Q: The target is superoxide dismutase [Cu-Zn], with this sequence: MKPCKWSARGKGSCRKFNMRLFLLSLFIAFVAAEERRAVVYLSDPQGKNPDVRGNVTFVQTDSGPVTVTGAILGLNTGKHGFHIHEKGDITGGCMAAGGHFNPEKKNHGSPNDTDRHVGDLGNIEVVSGVINNVQLTDSLISLTGPHSIVGRAVVVHSDEDDLGKGGFTDSLTTGHAGSRLACGVIGIQ

The binder, a minibinder, starts as: GRYYYSAEEFHQRLLELAREEGVPIQESPGPDEPPYEGDEAELEAYERRVLEDARRVAERRRQ

Structure prediction before any mutation:
């Protein structure tokens, strides 16, 4: 199969339509959006907070923002620190999950800060009489790539995350958010 | 080699550095945190990074 050839003797000739070129020109790539889903079940593996249980779902289209929806039962009214921790290890309780997921080696902050851990999802708020208390979207976490949270852990805390602004020694490390009430490993759904 | 600071040790070192540099910061009650790990340069960079932001927070609180 030979392409058209031009002759240097003043006679150009293009005699045959190249069927490979025709087929390539008709190739139209349809790129469908890809949805990824992940799930975490929250509990206290050591049973100290047996009423704290939850289910949280993460949804991402392509490389877009991750939507985080779900409910956590057994939390007191008010704000609770809600973070992705580096290790998907709860075999020794929620402490085994390690610190906040921080691949960029930044300080703790709010989700709206440029200086934040990737895992810094801020607070969830429990309003008296409402049980569906997880609803957020974040552009820094991902279900793929170097910021992927898949296989890591969620931890919900006893106290409000001060978003790095409280002036305590742990404001810029954990947000002064207190103890770890429940945790779970984030799995592909 | 790798170093391991308990969360308490890390926060005590941070308080010492803050006093030396005049950065107002409060000690937290014993945090529910795992030990910090890294080589000496990594842990020093972490301490410095936290102290720099603590100064900015303290400056903002004065406004």

A: All structures and outcomes here are computed predictions, and none has been confirmed by experiment.

Q: What does R49V do to the starting design?

A: It is predicted to impair binding severely. From the binder's second helix, R49 hydrogen-bonds to the target's N107 and the backbone of K105, and rests against K106. With valine, the model finds no reliable placement for the binder. A short, nonpolar side chain probably cannot replace arginine's reach and hydrogen bonding along this polar loop.

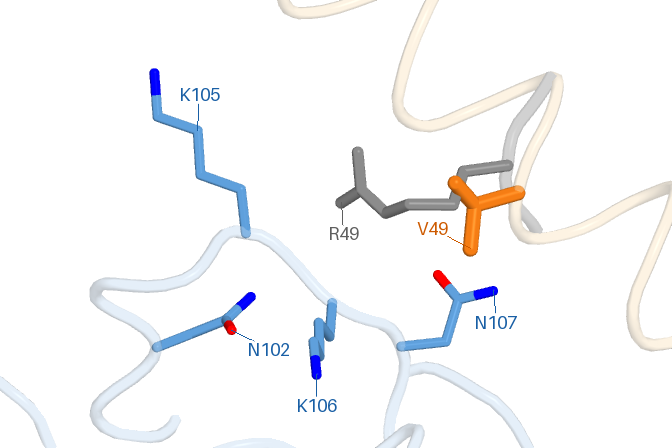
R49V laid onto the earlier pose near target N102, K105, K106 and N107, with the old side chain gray, the new one orange and target residues blue. Here and below, any dashes link polar atoms that lie close in one sampled model; some don't hold up in repeat predictions, and the text doesn't count them.

Q: How does I25M compare with the starting design?

A: The modelled interaction gets stronger, and this becomes the running best. In the binder's loop, I25 touches the target's F168 and T169. Methionine keeps only T169, and the binder's L14 slips back from that same threonine. These losses do not explain the gain, though a flexible, unbranched side chain may let the loop settle more comfortably.

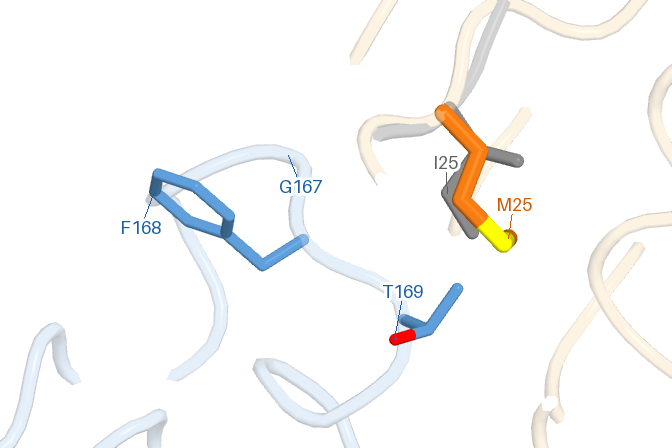
I25M beside target G167, F168 and T169.

Q: With M25 carried forward, what about P34E?

A: That design is far inferior by the score. The binder's loop residue P34 lies against the target's M95 and G98, and glutamate leaves the docking uncertain. Proline offers a compact nonpolar surface and restrains the backbone, so a flexible, charged replacement plausibly costs both fit and loop shape.

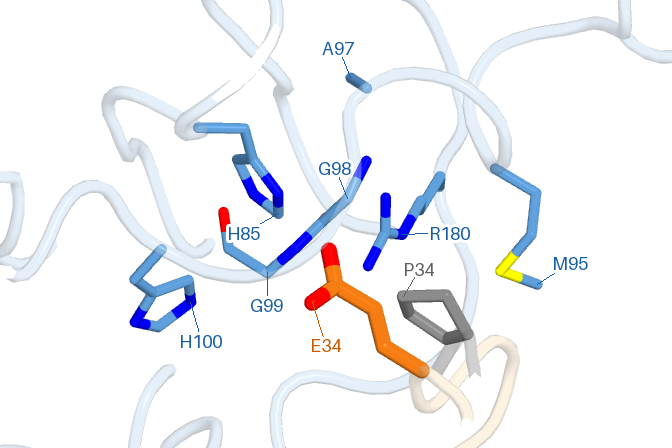
P34E laid onto the earlier pose, with target residues including M95, G98, G99 and R180.

Q: And S28Y + Y46Q?

A: The binder is much less likely to bind, by the model. Its loop residue S28 hydrogen-bonds to the target's T169 and D170, whereas tyrosine merely leans against D170 and H176. In the second helix, Y46 rests on the target's T173, which glutamine only grazes. The binder's R49 also loses some of its hold on target K106 and N107. Tyrosine may be too bulky for serine's place, but either mutation could be responsible.

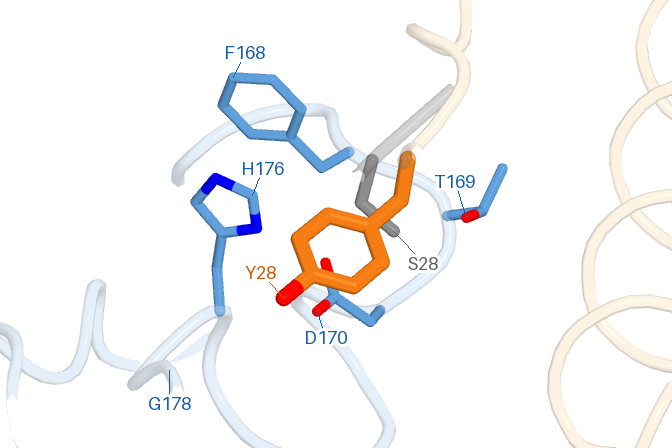
S28Y near target F168, T169, D170 and H176.

Q: What happens with E33L?

A: The modelled interaction gets much weaker. E33, in the binder's loop, hydrogen-bonds to the target's T173 and touches T174. It also sits near the target's negatively charged D170, so removing its charge might seem helpful, yet leucine yields no dependable arrangement of the complex. The polar contact with T173 may be worth more than the repulsion costs.

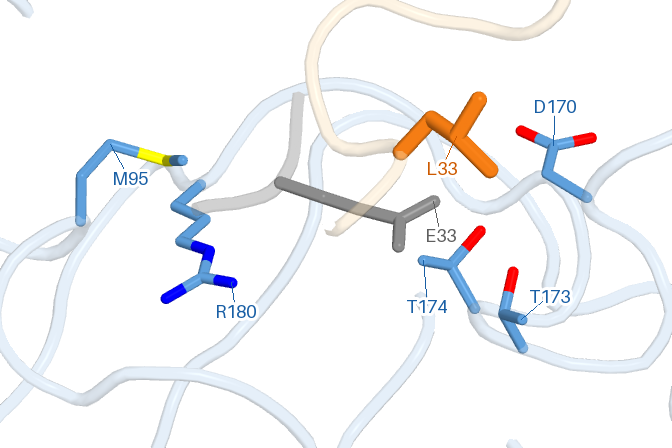
E33L near target D170, T173 and T174.

Q: How does Q26N fare?

A: It is predicted to diminish binding sharply. The backbone of the binder's Q26 pairs with the target's backbone at G167 and T169, while the residue lies against F168. Asparagine retains G167 and F168 but loses the bond to T169. It is only one carbon shorter, but its different conformational preferences may pull the loop out of alignment.

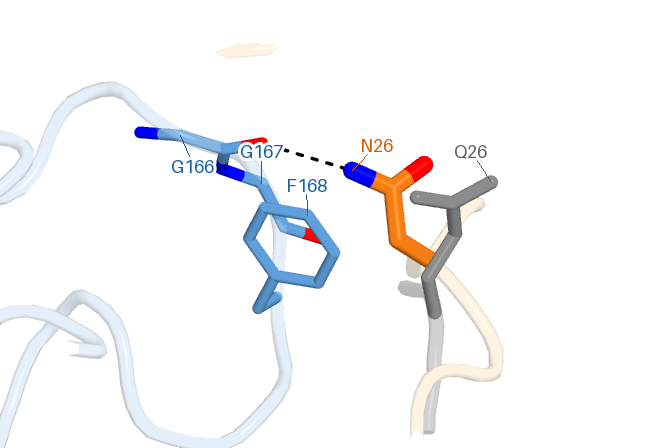
Q26N beside target G166, G167 and F168.

Q: What is the effect of V50P?

A: By the score, it is greatly inferior to the running best. V50 gives the binder's second helix a hydrophobic contact with the target's L172, and with proline the model cannot place the binder with any certainty. Proline lacks the backbone NH that a helix needs, so it probably distorts this stretch, which also carries the binder's R49.

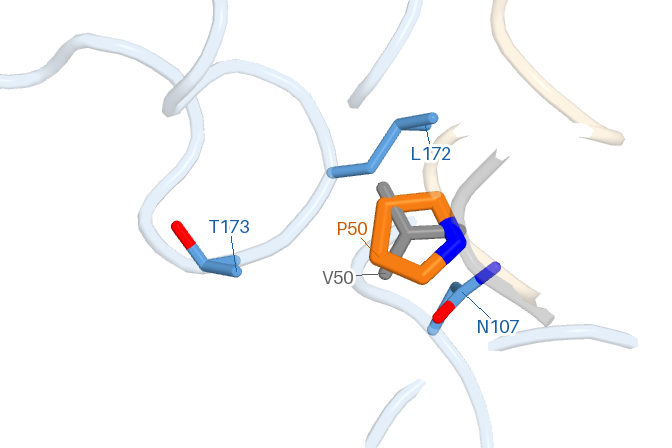
V50P near target N107, L172 and T173.

Q: What does P34T do?

A: Predicted binding is heavily impaired. Threonine still touches the target's G98 but loses proline's contact with M95, and the binder shifts position. The binder's D32 comes away from target S179 and R180, and its H11 from target T173. These wider losses suggest that proline's ring helps hold the loop in shape.

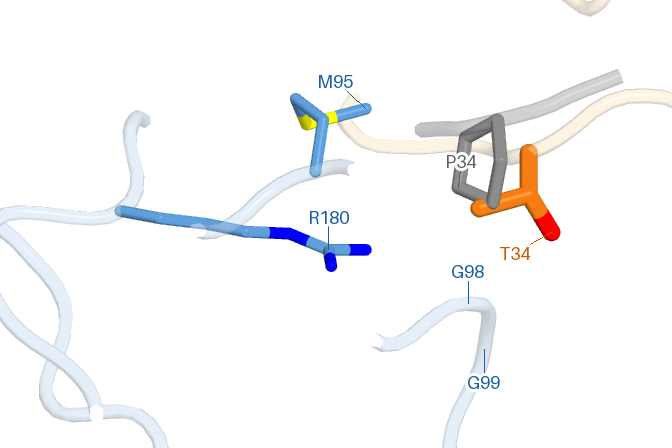
P34T near target M95, G98, G99 and R180.

Q: And R49W?

A: The model makes this design far less likely to bind. Arginine's contacts with the target's K105, K106 and N107 give way to an unresolved binding mode. Since both small valine and large tryptophan fare badly, the site seems to need arginine's flexible reach and charged, hydrogen-bonding tip more than bulk.

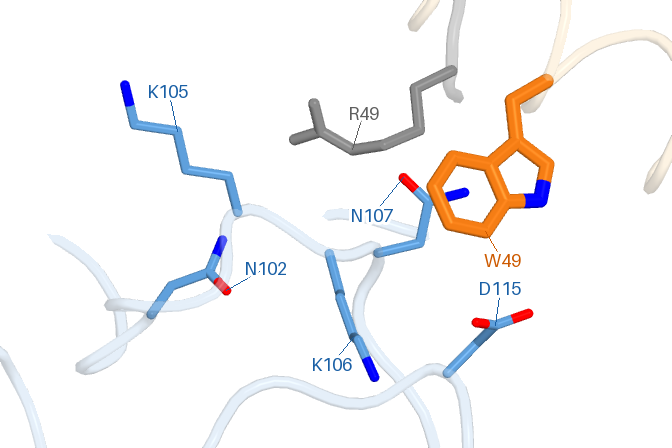
R49W with target N102, K105, K106, N107 and D115.

Q: What comes of S28D + R62Q?

A: The modelled interaction becomes far weaker. The binder's S28 had been hydrogen-bonded to the target's T169 and D170, while R62, near the end of the second helix, had no lasting target contact. The pair gives no trustworthy complex. Aspartate next to the target's D170 would bring like charges together, making S28D the likelier cause, though neither mutation appears alone.

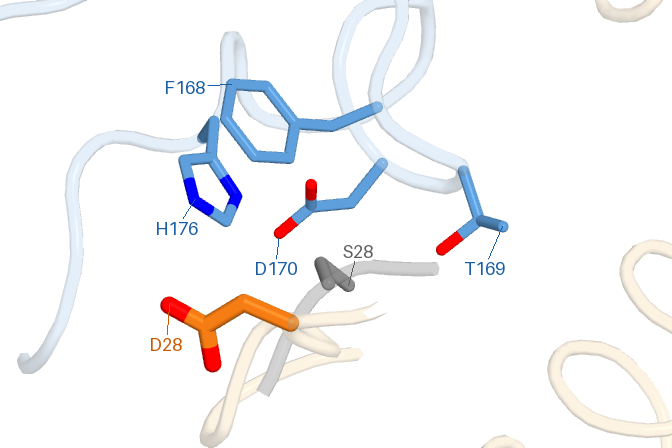
S28D near target F168, T169, D170 and H176.

Q: How about H11K + R49I?

A: Together they are predicted to diminish binding drastically. H11, in the binder's first helix, hydrogen-bonds to the backbone of the target's T169 and touches D170 and T173. Replacing it along with R49, the link to the target's K105 to N107 stretch, leaves the binder without a clear placement. The other R49 substitutions suggest isoleucine could be enough to do this, so lysine's own effect at position 11 is unknown.

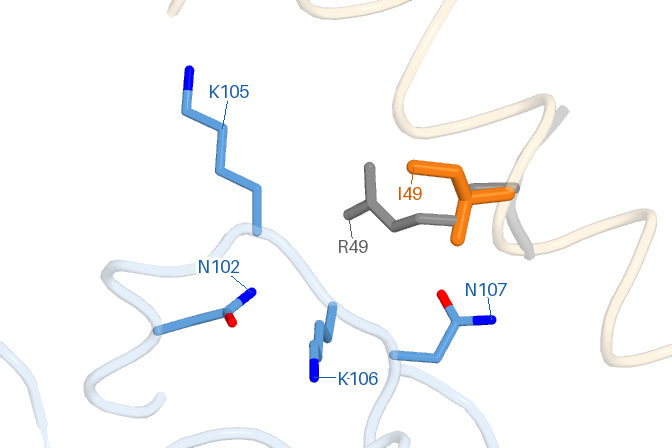
R49I near target N102, K105, K106 and N107.

Q: What does L14R do?

A: It makes the design far inferior by the score. L14, in the binder's first helix, only brushes the target's T169, yet arginine leaves the model unsure where the binder sits. So slight a contact does not explain the drop. Leucine may support the binder's own fold, or a long, charged side chain may fit poorly here.

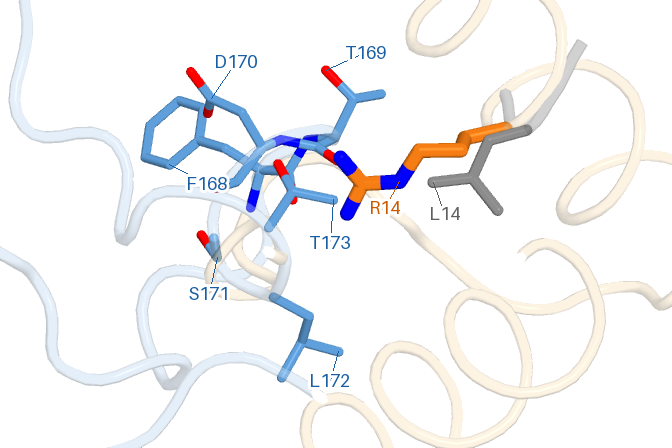
L14R laid onto the earlier pose, beside the target stretch from F168 to T173.

Q: And P29V + R49H?

A: Binding is much less likely, according to the model. The binder's loop residue P29 has only a glancing contact with the target's H176, whereas R49 engages K105, K106 and N107. With both replaced, no convincing docking emerges. Histidine is polar but shorter than arginine and mostly uncharged, so it may fall short of those partners. Losing proline's stiffness could also contribute.

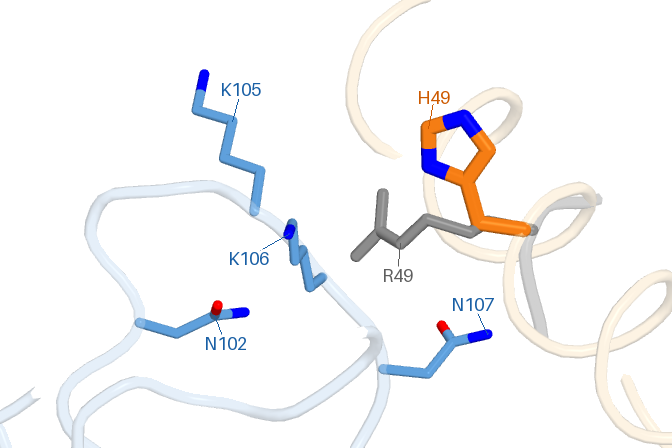
R49H near target N102, K105, K106 and N107.

Q: What about D53G + R61K?

A: The pair is predicted to boost binding and becomes the running best. Both sit in the binder's second helix. D53 hydrogen-bonds to the target's N107 and rests on L172, but lies close to the like-charged D115. Glycine removes that charge and only skims N107 and L172. K61 preserves arginine's hydrogen bond to the backbone of target K165.

There are losses too: the binder's H11 gives up target T173 and its bond to the T169 backbone, and R49 keeps only its backbone bond to target N107. Relief of the repulsion with D115 may outweigh these, but the gain cannot be assigned to either mutation alone.

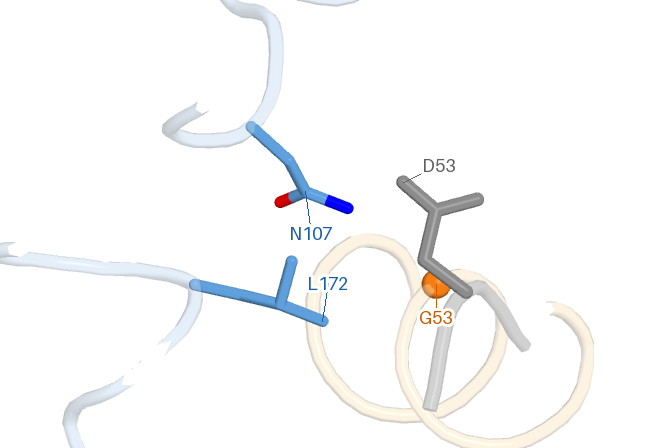
D53G beside target N107 and L172.

Q: With M25, G53 and K61 in place, what does L14N + S28H do?

A: The design is markedly inferior by the score. Like leucine, asparagine at binder position 14 hardly reaches the target's T169. In the running best, S28 hydrogen-bonds to target D170 and H176 and, through its backbone, to T169. Histidine loses these bonds and simply lies against F168 and H176, while the binder's D32 loses its bond to the backbone of target R180. This fits a need for a small hydroxyl side chain at 28, although L14N may share the blame.

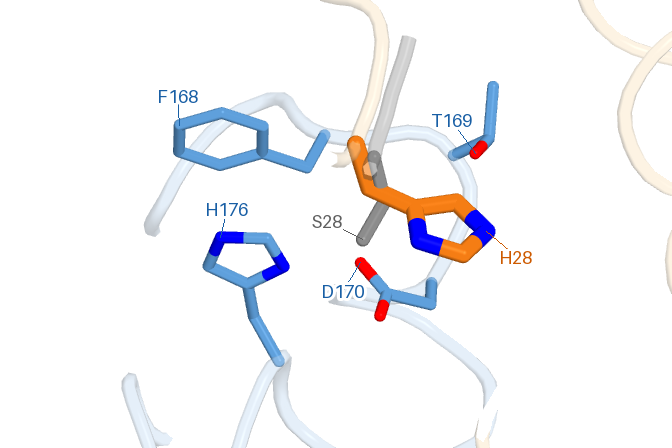
S28H near target F168, T169, D170 and H176.

Q: How does M25S + P34Y fare?

A: The modelled interaction weakens greatly. Serine at binder position 25 no longer holds the target's T169, and tyrosine at 34 trades target M95 for G99 while keeping G98. Salt bridges appear from binder D32 to target R180 and from binder R56 to target D115. However, the binder's S28 loses its backbone bond to target T169 and its close fit against D170, and E33 leaves target T174. The new charge pairs apparently cannot compensate for a loosened loop, whichever mutation causes it.

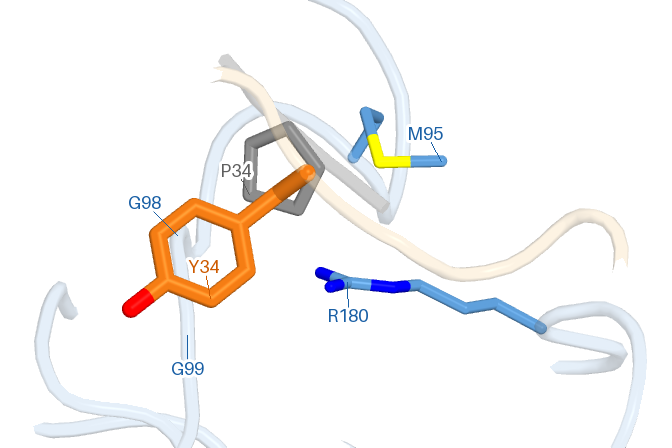
P34Y near target M95, G98, G99 and R180.

Q: What happens with E33I?

A: It is predicted to impair binding substantially. Isoleucine loses glutamate's hydrogen bond to the target's T173 and makes only faint contact with D170, T173 and T174. The binder's F10 and P29 gain contact with target T173 and H176, respectively, but S28 loses its bond to target H176 and D32 lets go of target S179 and R180. As with leucine, a hydrophobic side chain seems unable to secure this part of the loop.

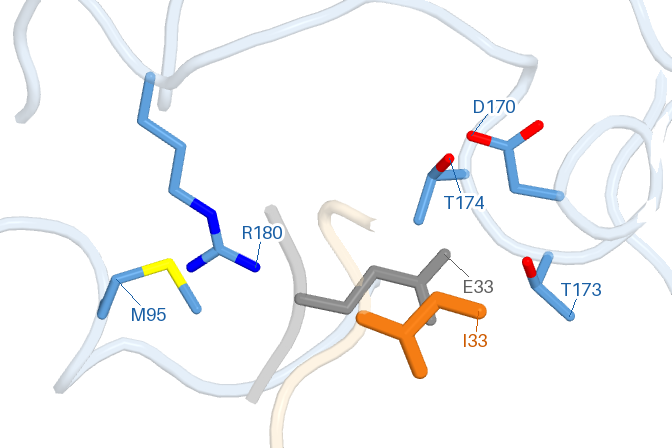
E33I near target D170, T173 and T174.

Q: Which design is best overall?

A: The one carrying I25M + D53G + R61K. It is far superior to the starting design by the score, and its interface is predicted with confidence. Its sequence is: GRYYYSAEEFHQRLLELAREEGVPMQESPGPDEPPYEGDEAELEAYERRVLEGARRVAERKRQ

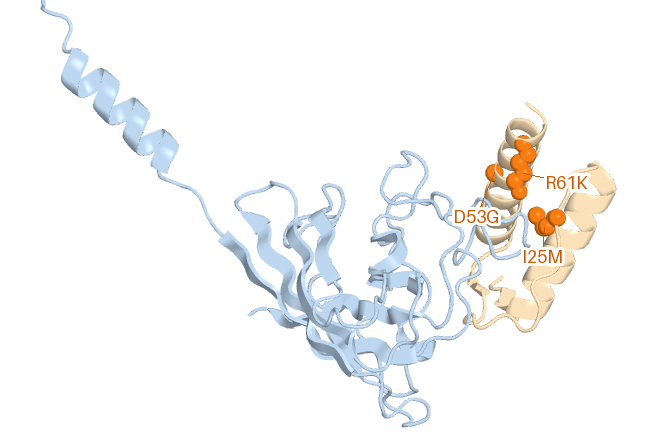
The whole final complex, with the target pale blue, the binder pale orange and side chains that differ from the start as orange spheres.

Q: What does this target want from a binder?

A: The predictions favor a precisely shaped binder loop along the target's G167 to T174 stretch. Methionine at 25 rests on target T169, glutamine at 26 supports backbone pairing with G167 and T169, and a small serine at 28 bonds to D170 and H176. Farther along, the binder's D32 meets target S179 and R180, glutamate at 33 bonds to T173, and proline at 34 fits against M95 and G98.

From the helices, the predictions favor arginine at 49 for the target's K105 to N107 loop, valine at 50 against L172, and leucine kept at 14. The binder's H11 and L15 also meet target T169, Y46 meets T173, and V57 meets K165, though none of these is changed alone. Glycine at 53, which puts no acid near target D115, and lysine at 61, bonded to the K165 backbone, are favored as a pair.

The predictions argue against replacing the binder's R49 or P34, shortening Q26 to asparagine, or introducing a hydrophobic residue at 33, proline at 50 or arginine at 14. Bulky or acidic residues at 28 also look unfavorable, though that evidence comes only from paired mutations. Extra contacts, even salt bridges, are not expected to help if they come at the cost of the loop's hydrogen bonds.